The target is the bacterial tellurite resistance protein TerB.

Target sequence: MSKVDLKAFADEILADGVIDEQEVARIKEVIFEDGVIDKEEAEFLFSLNDAVSGKANCPQWKDLMVEAIVSYLLDDEKSPGSVDDDEGKWLVAMIEGDGKLDDVEKAVLLALSEKASSISPELKSKLDSLVQ

Starting binder: QSLLAQAYAALDRALANGNRRAAIIAFLTIIIIDNAIDNEAERRAEEQAEQQGQQGLSRRQRRRRRRRRRRLRRRLLFRRLRRRLNHQ

Here is the predicted structure of the unmutated complex.
């Protein structure tokens, strides 16, 4: 990545707060390159999504969020393939900021409902109420 | 002024103004620039070692050590910047 490319990226991000395909690739390279993220990185991804919510999102941003958060929740040692009570409460807290779901957050929830072998009752209740 | 210094200045301005959206974007920019600088430094060190014929570790061993160092560096950077964002 050249010095000129970084300046253009920084100016674009700071100027309008929109994430395009190139920016998604850079975020993935830095945060999700080895296919594993930790809790702090997952929380940052939700914060970034809030910062860019309502913008002209490229589809790849949604894809990255879904892949990263689903793998974070389903690949843990305590509850492989399942979303346990603590993870469910955490996810509800990350999503429930102002009470509105954006399309990225809905995609995360739908992907979990399809891929998890089980999910906590609290998360399931939120899923049912928000899909409505 | 370096790109990294500019990104930190943007974070400081966003925090001083209470602009969480701008602070999150500046934080992303810092992470991306820091990673790019680290990659370039590693590339130059590899080229210099090959030009001088130096043979400490194999290329595979150097890649593994680089991955571990990068993960630790990223984790520490995230902790530091998260504290500033959530200041508590």
């Amino acid at each position: 990545m050249s010095k000129v490319d970084l300046k253009a990226f920084a100016d674009e991000i700071l100027a309008d707060g929109v994430i395009d395909e190139q920016e998604v690739a850079r975020i993935k390279e830095v945060i999700f390159e080895d296919g594993v993220i930790d809790k702090e990185e997952a929380e940052f991804l939700f914060s970034l999504n809030d910062a860019v919510s309502g913008k002209a999102n490229c589809p790849q941003w949604k894809d990255l969020m879904v892949e990263a958060i689903v793998s974070y929740l389903l690949d843990d040692e305590k509850s492989p393939g399942s979303v346990d009570d603590d993870e469910g409460k955490w996810l509800v807290a990350m999503i429930e900021g102002d009470g509105k779901l954006d399309d990225v957050e809905k995609a995360v929830l739908l992907a979990l409902s399809e891929k998890a072998s089980s999910i906590s009752p609290e998360l399931k209740s939120k899923l049912d109420s928000l899909v409505q | 002024q370096s790109l990294l210094a500019q990104a930190y200045a943007a974070l400081d301005r966003a925090l001083a103004n209470g602009n969480r959206r701008a602070a999150i974007i500046a934080f992303l920019t810092i992470i991306i620039i820091d990673n790019a600088i680290d990659n370039e430094a590693e590339r130059r060190a590899e080229e210099q070692a090959e030009q001088q014929g130096q043979q400490g570790l194999s290329r595979r061993q150097r890649r593994r050590r680089r991955r571990r160092r990068r993960r630790l560096r990223r984790r520490l950077l995230f902790r530091r910047l998260r504290r500033r964002l959530n200041h508590q």

Every structure here is modeled, so read each effect on binding as a prediction rather than a measurement.

## Design 1

Q: Would the I25M, F78I variant outcompete the starting binder, our first incumbent?

A: No, it is predicted to lose heavily, with no reliable binding mode. I25, on binder helix 2, normally touches target I13 and L14, while F78, on helix 3, covers target I31, E41 and F44. Flexible methionine or smaller isoleucine may fit these largely hydrophobic patches poorly.

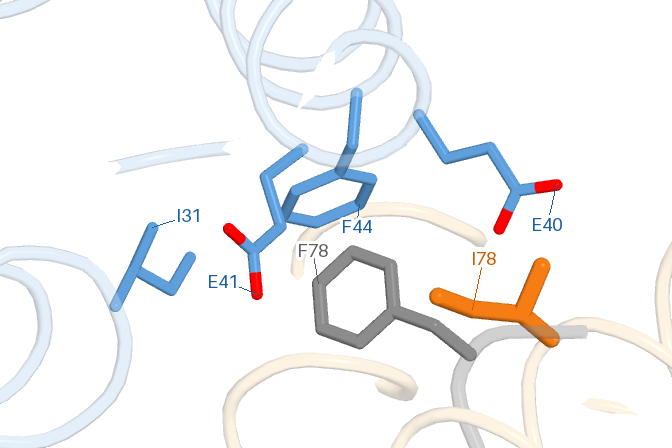
F78I near target I31, E40, E41 and F44, overlaid on the earlier pose, with the old side chain gray, the new orange and target residues blue. These views use one predicted model apiece and draw its polar contacts as dashes; the description keeps to bonds found in a majority of the models.

## Design 2

Q: Is this binder improved by L3H and I32L?

A: It appears not; predicted binding worsens sharply and placement becomes uncertain. Polar histidine replaces a helix 1 leucine lying against target K3, L6 and K7. On helix 2, leucine reshapes the side chain meeting target F9 and R26. Either could be responsible.

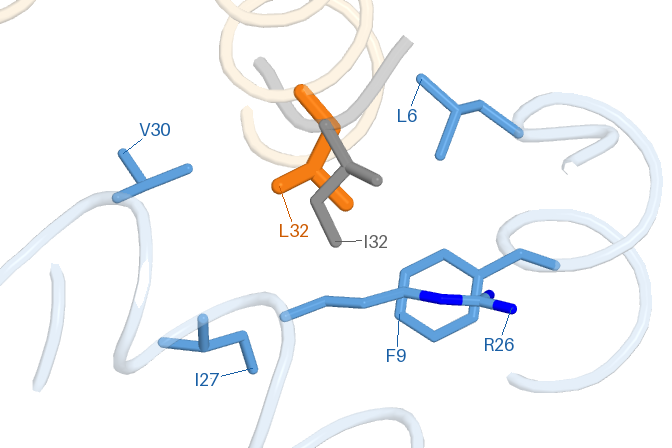
I32L near target L6, F9 and R26.

## Design 3

Q: Does the R21K, L28I variant bind less well than the incumbent?

A: Yes, far less well in the model, which cannot dock it convincingly. On binder helix 2, R21 hydrogen-bonds to the backbone of target A51, and L28 nestles among target I27, F44 and L48. Both substitutions look conservative, but lysine has fewer hydrogen-bond donors, and isoleucine branches closer to the backbone.

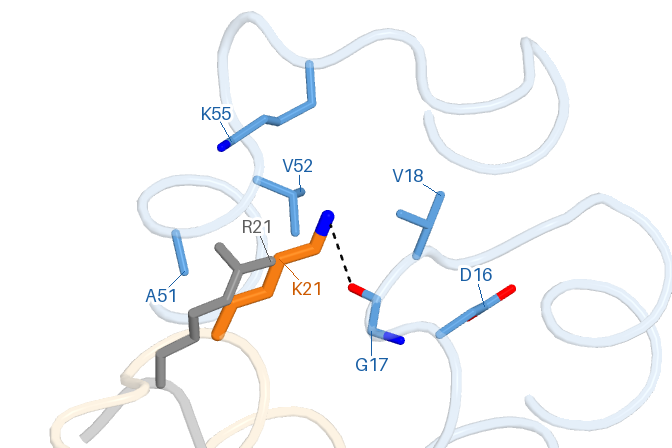
R21K near target D16, A51 and K55.

## Design 4

Q: Does the I32V, N35Y variant bind less or more avidly than the incumbent?

A: More avidly, the model predicts. The smaller V32 keeps target F9 and trades R26 for M1. Further along helix 2, asparagine touched only target V30, whereas tyrosine also lies against E29 and hydrogen-bonds to it. That extra reach may explain the gain, though neither substitution is isolated. Both enter the incumbent.

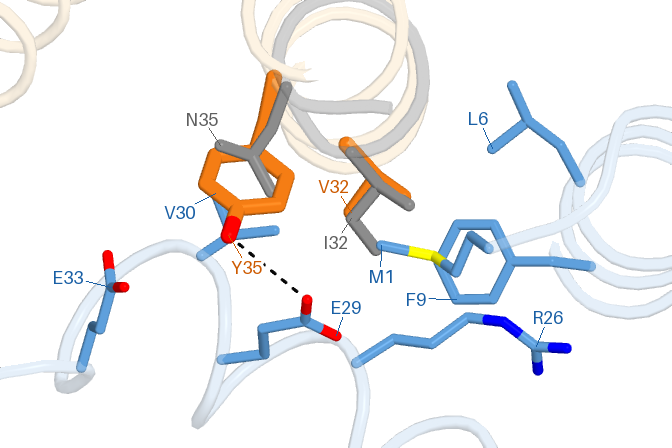
I32V and N35Y near target M1, F9, E29 and V30.

## Design 5

Q: Should the R21M, I25N variant be considered a downgrade?

A: Yes, a severe predicted downgrade, without a trustworthy pose. Methionine cannot supply arginine's hydrogen bond to target A51. Asparagine puts a polar amide where isoleucine met target I13, L14 and G17, a surface offering it few hydrogen-bonding partners.

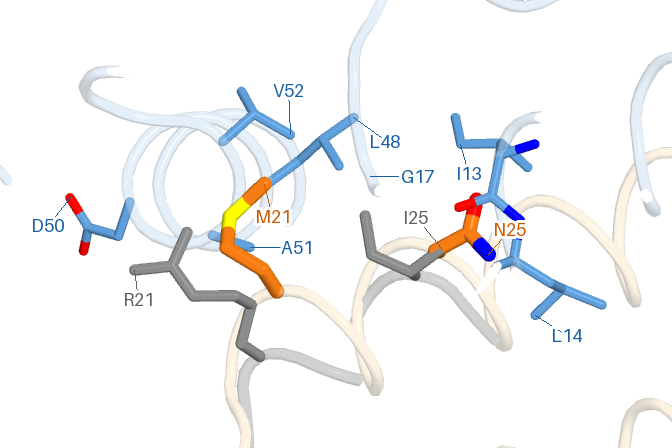
R21M and I25N near target I13, L14 and A51, overlaid on the earlier pose.

## Design 6

Q: Would the L28F, R82A variant outcompete the incumbent?

A: No, it would plausibly lose by a wide margin. F28 keeps target F9, I27 and F44 but exchanges L48 for I13. On binder helix 3, A82 gives up a salt bridge to target E40. Binder Y35 also loses its hydrogen bond, so the bulky ring may be disturbing the wider fit.

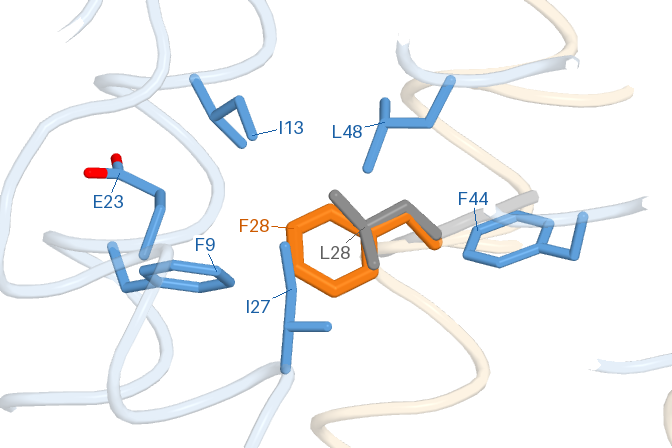
L28F among target F9, I13, I27, F44 and L48.

## Design 7

Q: Is this binder improved by F27D and V32F?

A: It appears not; predicted binding falls steeply and no clear pose survives. Aspartate brings charge to a helix 2 position facing hydrophobic target F44. Phenylalanine may also crowd the spot where valine meets target M1 and F9.

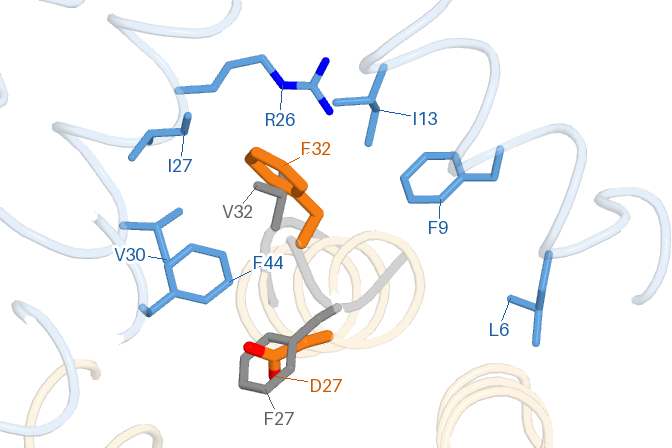
V32F and F27D near target F9, R26 and F44.

## Design 8

Q: Does the V32I, F78R variant bind less well than the incumbent?

A: Yes, much less well by prediction, and its placement is doubtful. The starting binder accommodated I32, so suspicion leans toward R78. Arginine might suit target E40 and E41, but it replaces a hydrophobic ring that also covers target F44.

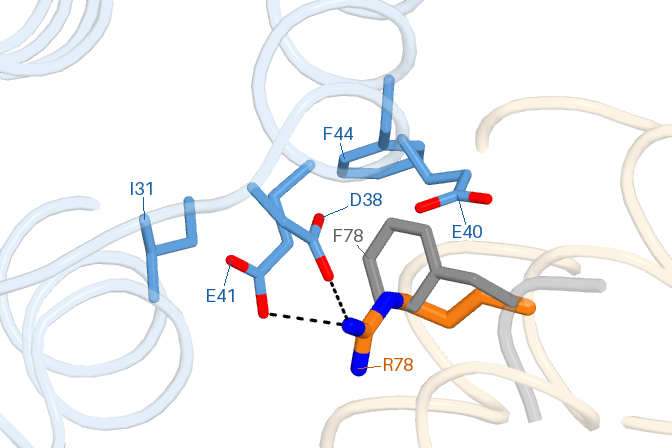
F78R near target E40, E41 and F44.

## Design 9

Q: Is the F27M, Y35N variant a less or more avid binder than the incumbent?

A: Far less avid, according to the model. M27 still touches target F44, but N35 retains only target V30, losing both the packing and the hydrogen bond with E29. This supports a role for tyrosine, although methionine may share the blame.

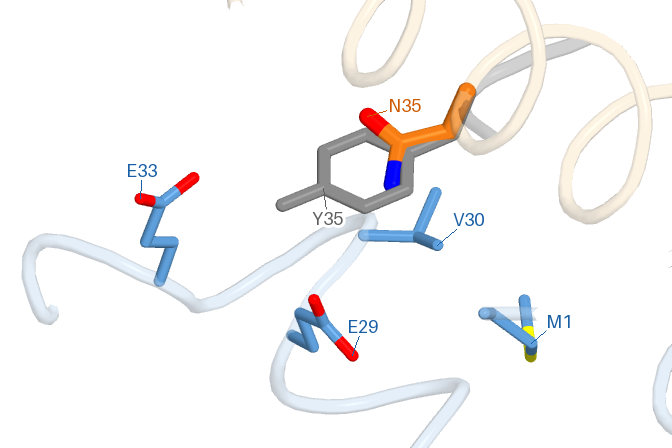
Y35N near target E29 and V30.

## Design 10

Q: Should we regard the R21K, R75Y variant as a downgrade?

A: Yes, a large predicted one, with no dependable docking. Lysine again replaces the arginine that bonds to target A51. On binder helix 3, neutral tyrosine cannot maintain R75's salt bridge to target D38. Either loss could matter.

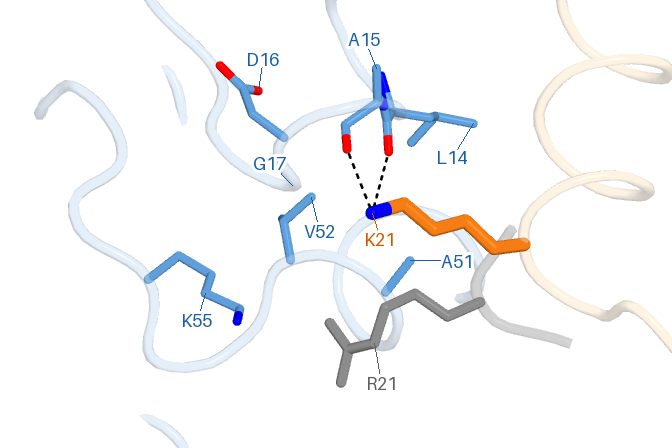
R21K near target D16, A51 and K55.

## Design 11

Q: Would the F27M, R71M variant outcompete the incumbent?

A: No, plausibly it would lose. M27 keeps target F44, while M71, on helix 3, surrenders a salt bridge to target D34 and only grazes E33 and E41. This acidic patch probably prefers a positive partner. The milder loss than in design 9, which shares F27M, suggests Y35N did harm there.

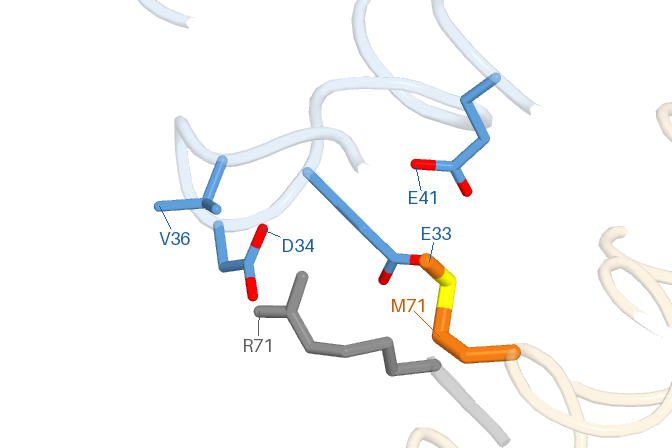
R71M near target E33, D34 and E41.

## Design 12

Q: Is this binder improved by T29K and F78V?

A: It appears not; predicted binding drops greatly, leaving the pose unresolved. Lysine brings a long, charged chain to the helix 2 position facing nonpolar target A10 and L14. Valine may be too short to replace phenylalanine against target F44.

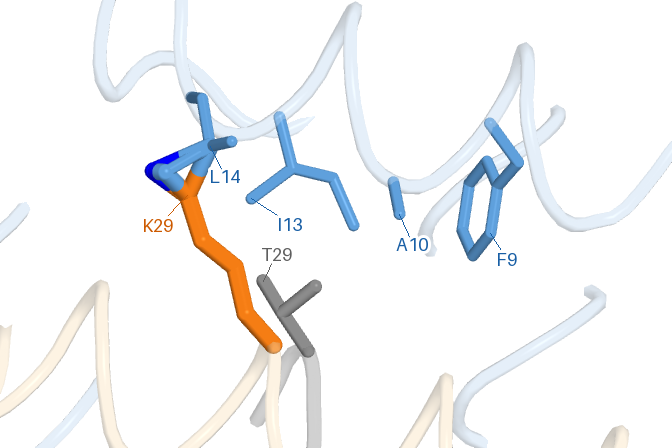
T29K near target A10, I13 and L14.

## Design 13

Q: Does the F27A, A36Q, R67I variant bind less well than the incumbent?

A: No, about as well in the model. A27 still touches target F44, which binder I24 now contacts too, so the ring seems dispensable. Q36, on helix 2, keeps target L6, and I67, on helix 3, keeps target D34 and adds E33. None is carried forward.

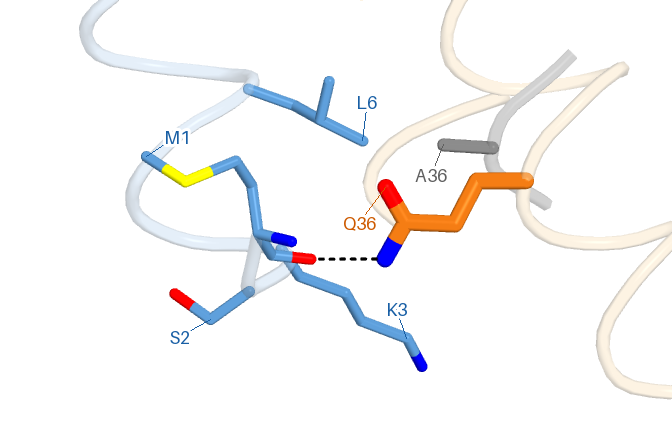
A36Q near target M1, K3 and L6.

## Design 14

Q: Does the I25L, T29V variant bind the target less or more avidly?

A: More avidly, by prediction. L25 keeps target I13 and G17 while releasing L14. Valine swaps threonine's hydroxyl for a methyl, holding target A10 and L14 and adding I13, which binder L28 now reaches too. Better hydrophobic packing may outweigh the loss of binder R82's salt bridge. This becomes the incumbent.

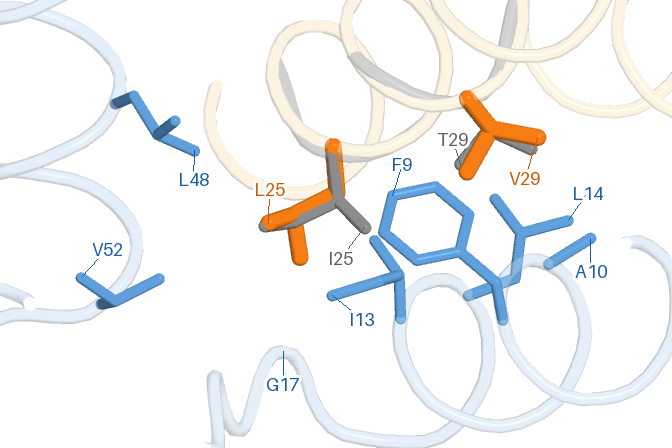
I25L and T29V near target A10, I13, L14 and G17.

## Design 15

Q: Would the R21W, Y35M variant count as a downgrade?

A: Yes, a major one in the model. W21 touches target A51 without the hydrogen bond, and M35 has no lasting contact where tyrosine held target E29 and V30. The binder shifts and loses some hydrophobic contacts, perhaps because both ends of helix 2 change together.

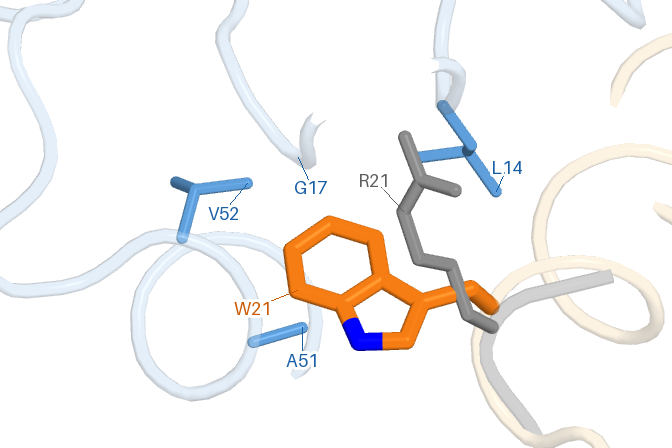
R21W near target L14, A51 and V52, with the old binder overlaid on the new pose.

## Design 16

Q: Would the R20Q, R21T variant outcompete the incumbent?

A: Plausibly not; they look evenly matched. Q20 loses only a glancing contact between helix 2 and target S47. T21 touches target A51 without a hydrogen bond, but removes a positive charge near target K55, which may compensate. Arginine therefore seems optional here. The incumbent stays.

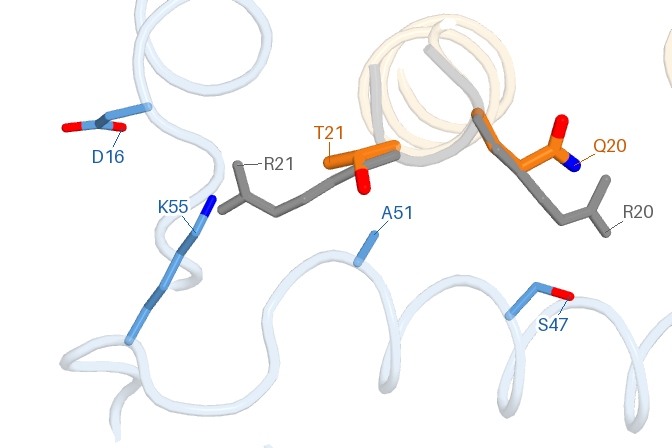
R21T and R20Q near target S47, A51 and K55.

## Design 17

Q: Is this binder improved by R21Q, I33V and A36L?

A: It appears not; predicted binding worsens. On helix 2, Q21 keeps target A51 but loses the hydrogen bond, as threonine did without apparent cost. V33 keeps target L6, and L36 adds target M1 and R26 to its L6 contact. These contacts do not explain the decline.

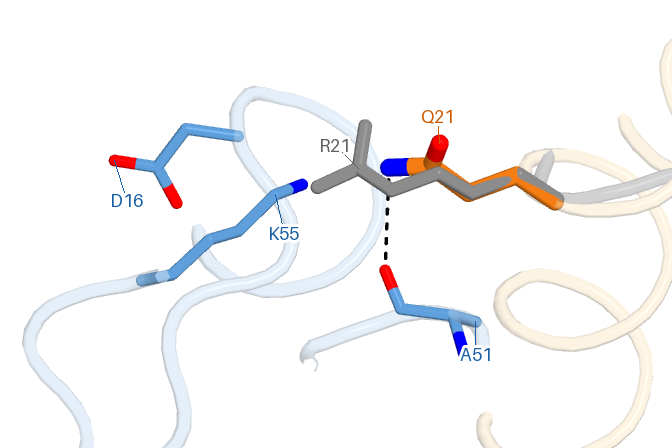
R21Q near target D16, A51 and K55.

## Design 18

Q: Does the F27A, N39R, F78L variant bind less well than the incumbent?

A: No, it is predicted to bind better. R39, on helix 2, forms a salt bridge to target E29 where asparagine had no stable contact. A27 keeps target F44, again joined by binder I24. L78 holds target E41 and F44, trading I31 for E40. The added charge pair may help, but credit cannot be divided. All three are kept.

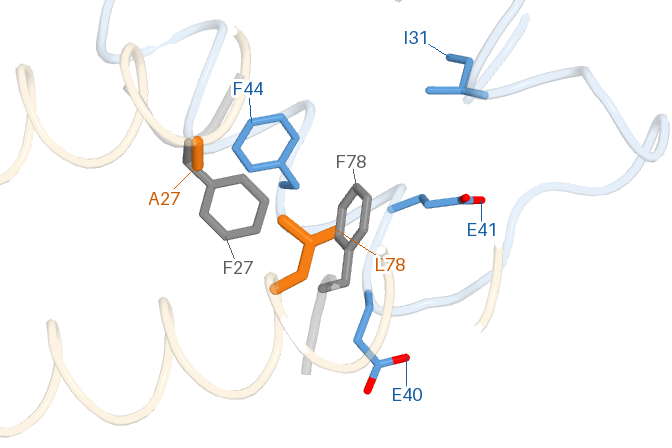
F78L and F27A near target I31, E40, E41 and F44.

## What the target wants

Design 18 is the overall best, predicted to bind far better than the start, with a confidently modeled interface. It carries I25L, F27A, T29V, I32V, N35Y, N39R and F78L.

Final binder: QSLLAQAYAALDRALANGNRRAAILAALVIIVIDYAIDREAERRAEEQAEQQGQQGLSRRQRRRRRRRRRRLRRRLLLRRLRRRLNHQ

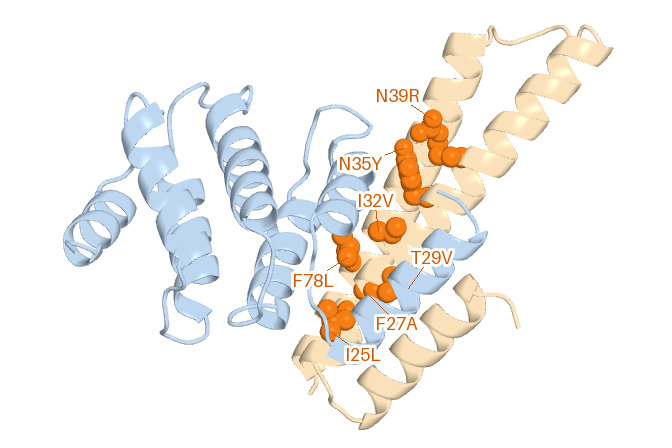
The final complex, with the target pale blue, the binder pale orange and side chains that differ from the start as orange spheres.

The predictions favor a hydrophobic face on binder helix 2, where I24, L25, L28, V29 and V32 together cover target F9, I13, L14, I27, F44 and L48. Modest aliphatic side chains suit this face, and alanine suffices at binder position 27. Position 78 does well with leucine or phenylalanine against target F44.

Around that core, the models favor binder Y35 and R39 beside target E29, and helix 3 arginines, including R71, R74 and R75, facing target E33, D34, D38 and E41. Binder position 21 accepts arginine or threonine next to target A51.

Substitutions always come in groups here, so the warnings are inferences. The predictions disfavor charge at binder positions 27 and 29, asparagine at 25, phenylalanine at 28 or 32, and isoleucine, valine or arginine at 78. They also discourage giving up Y35, R71 or R75.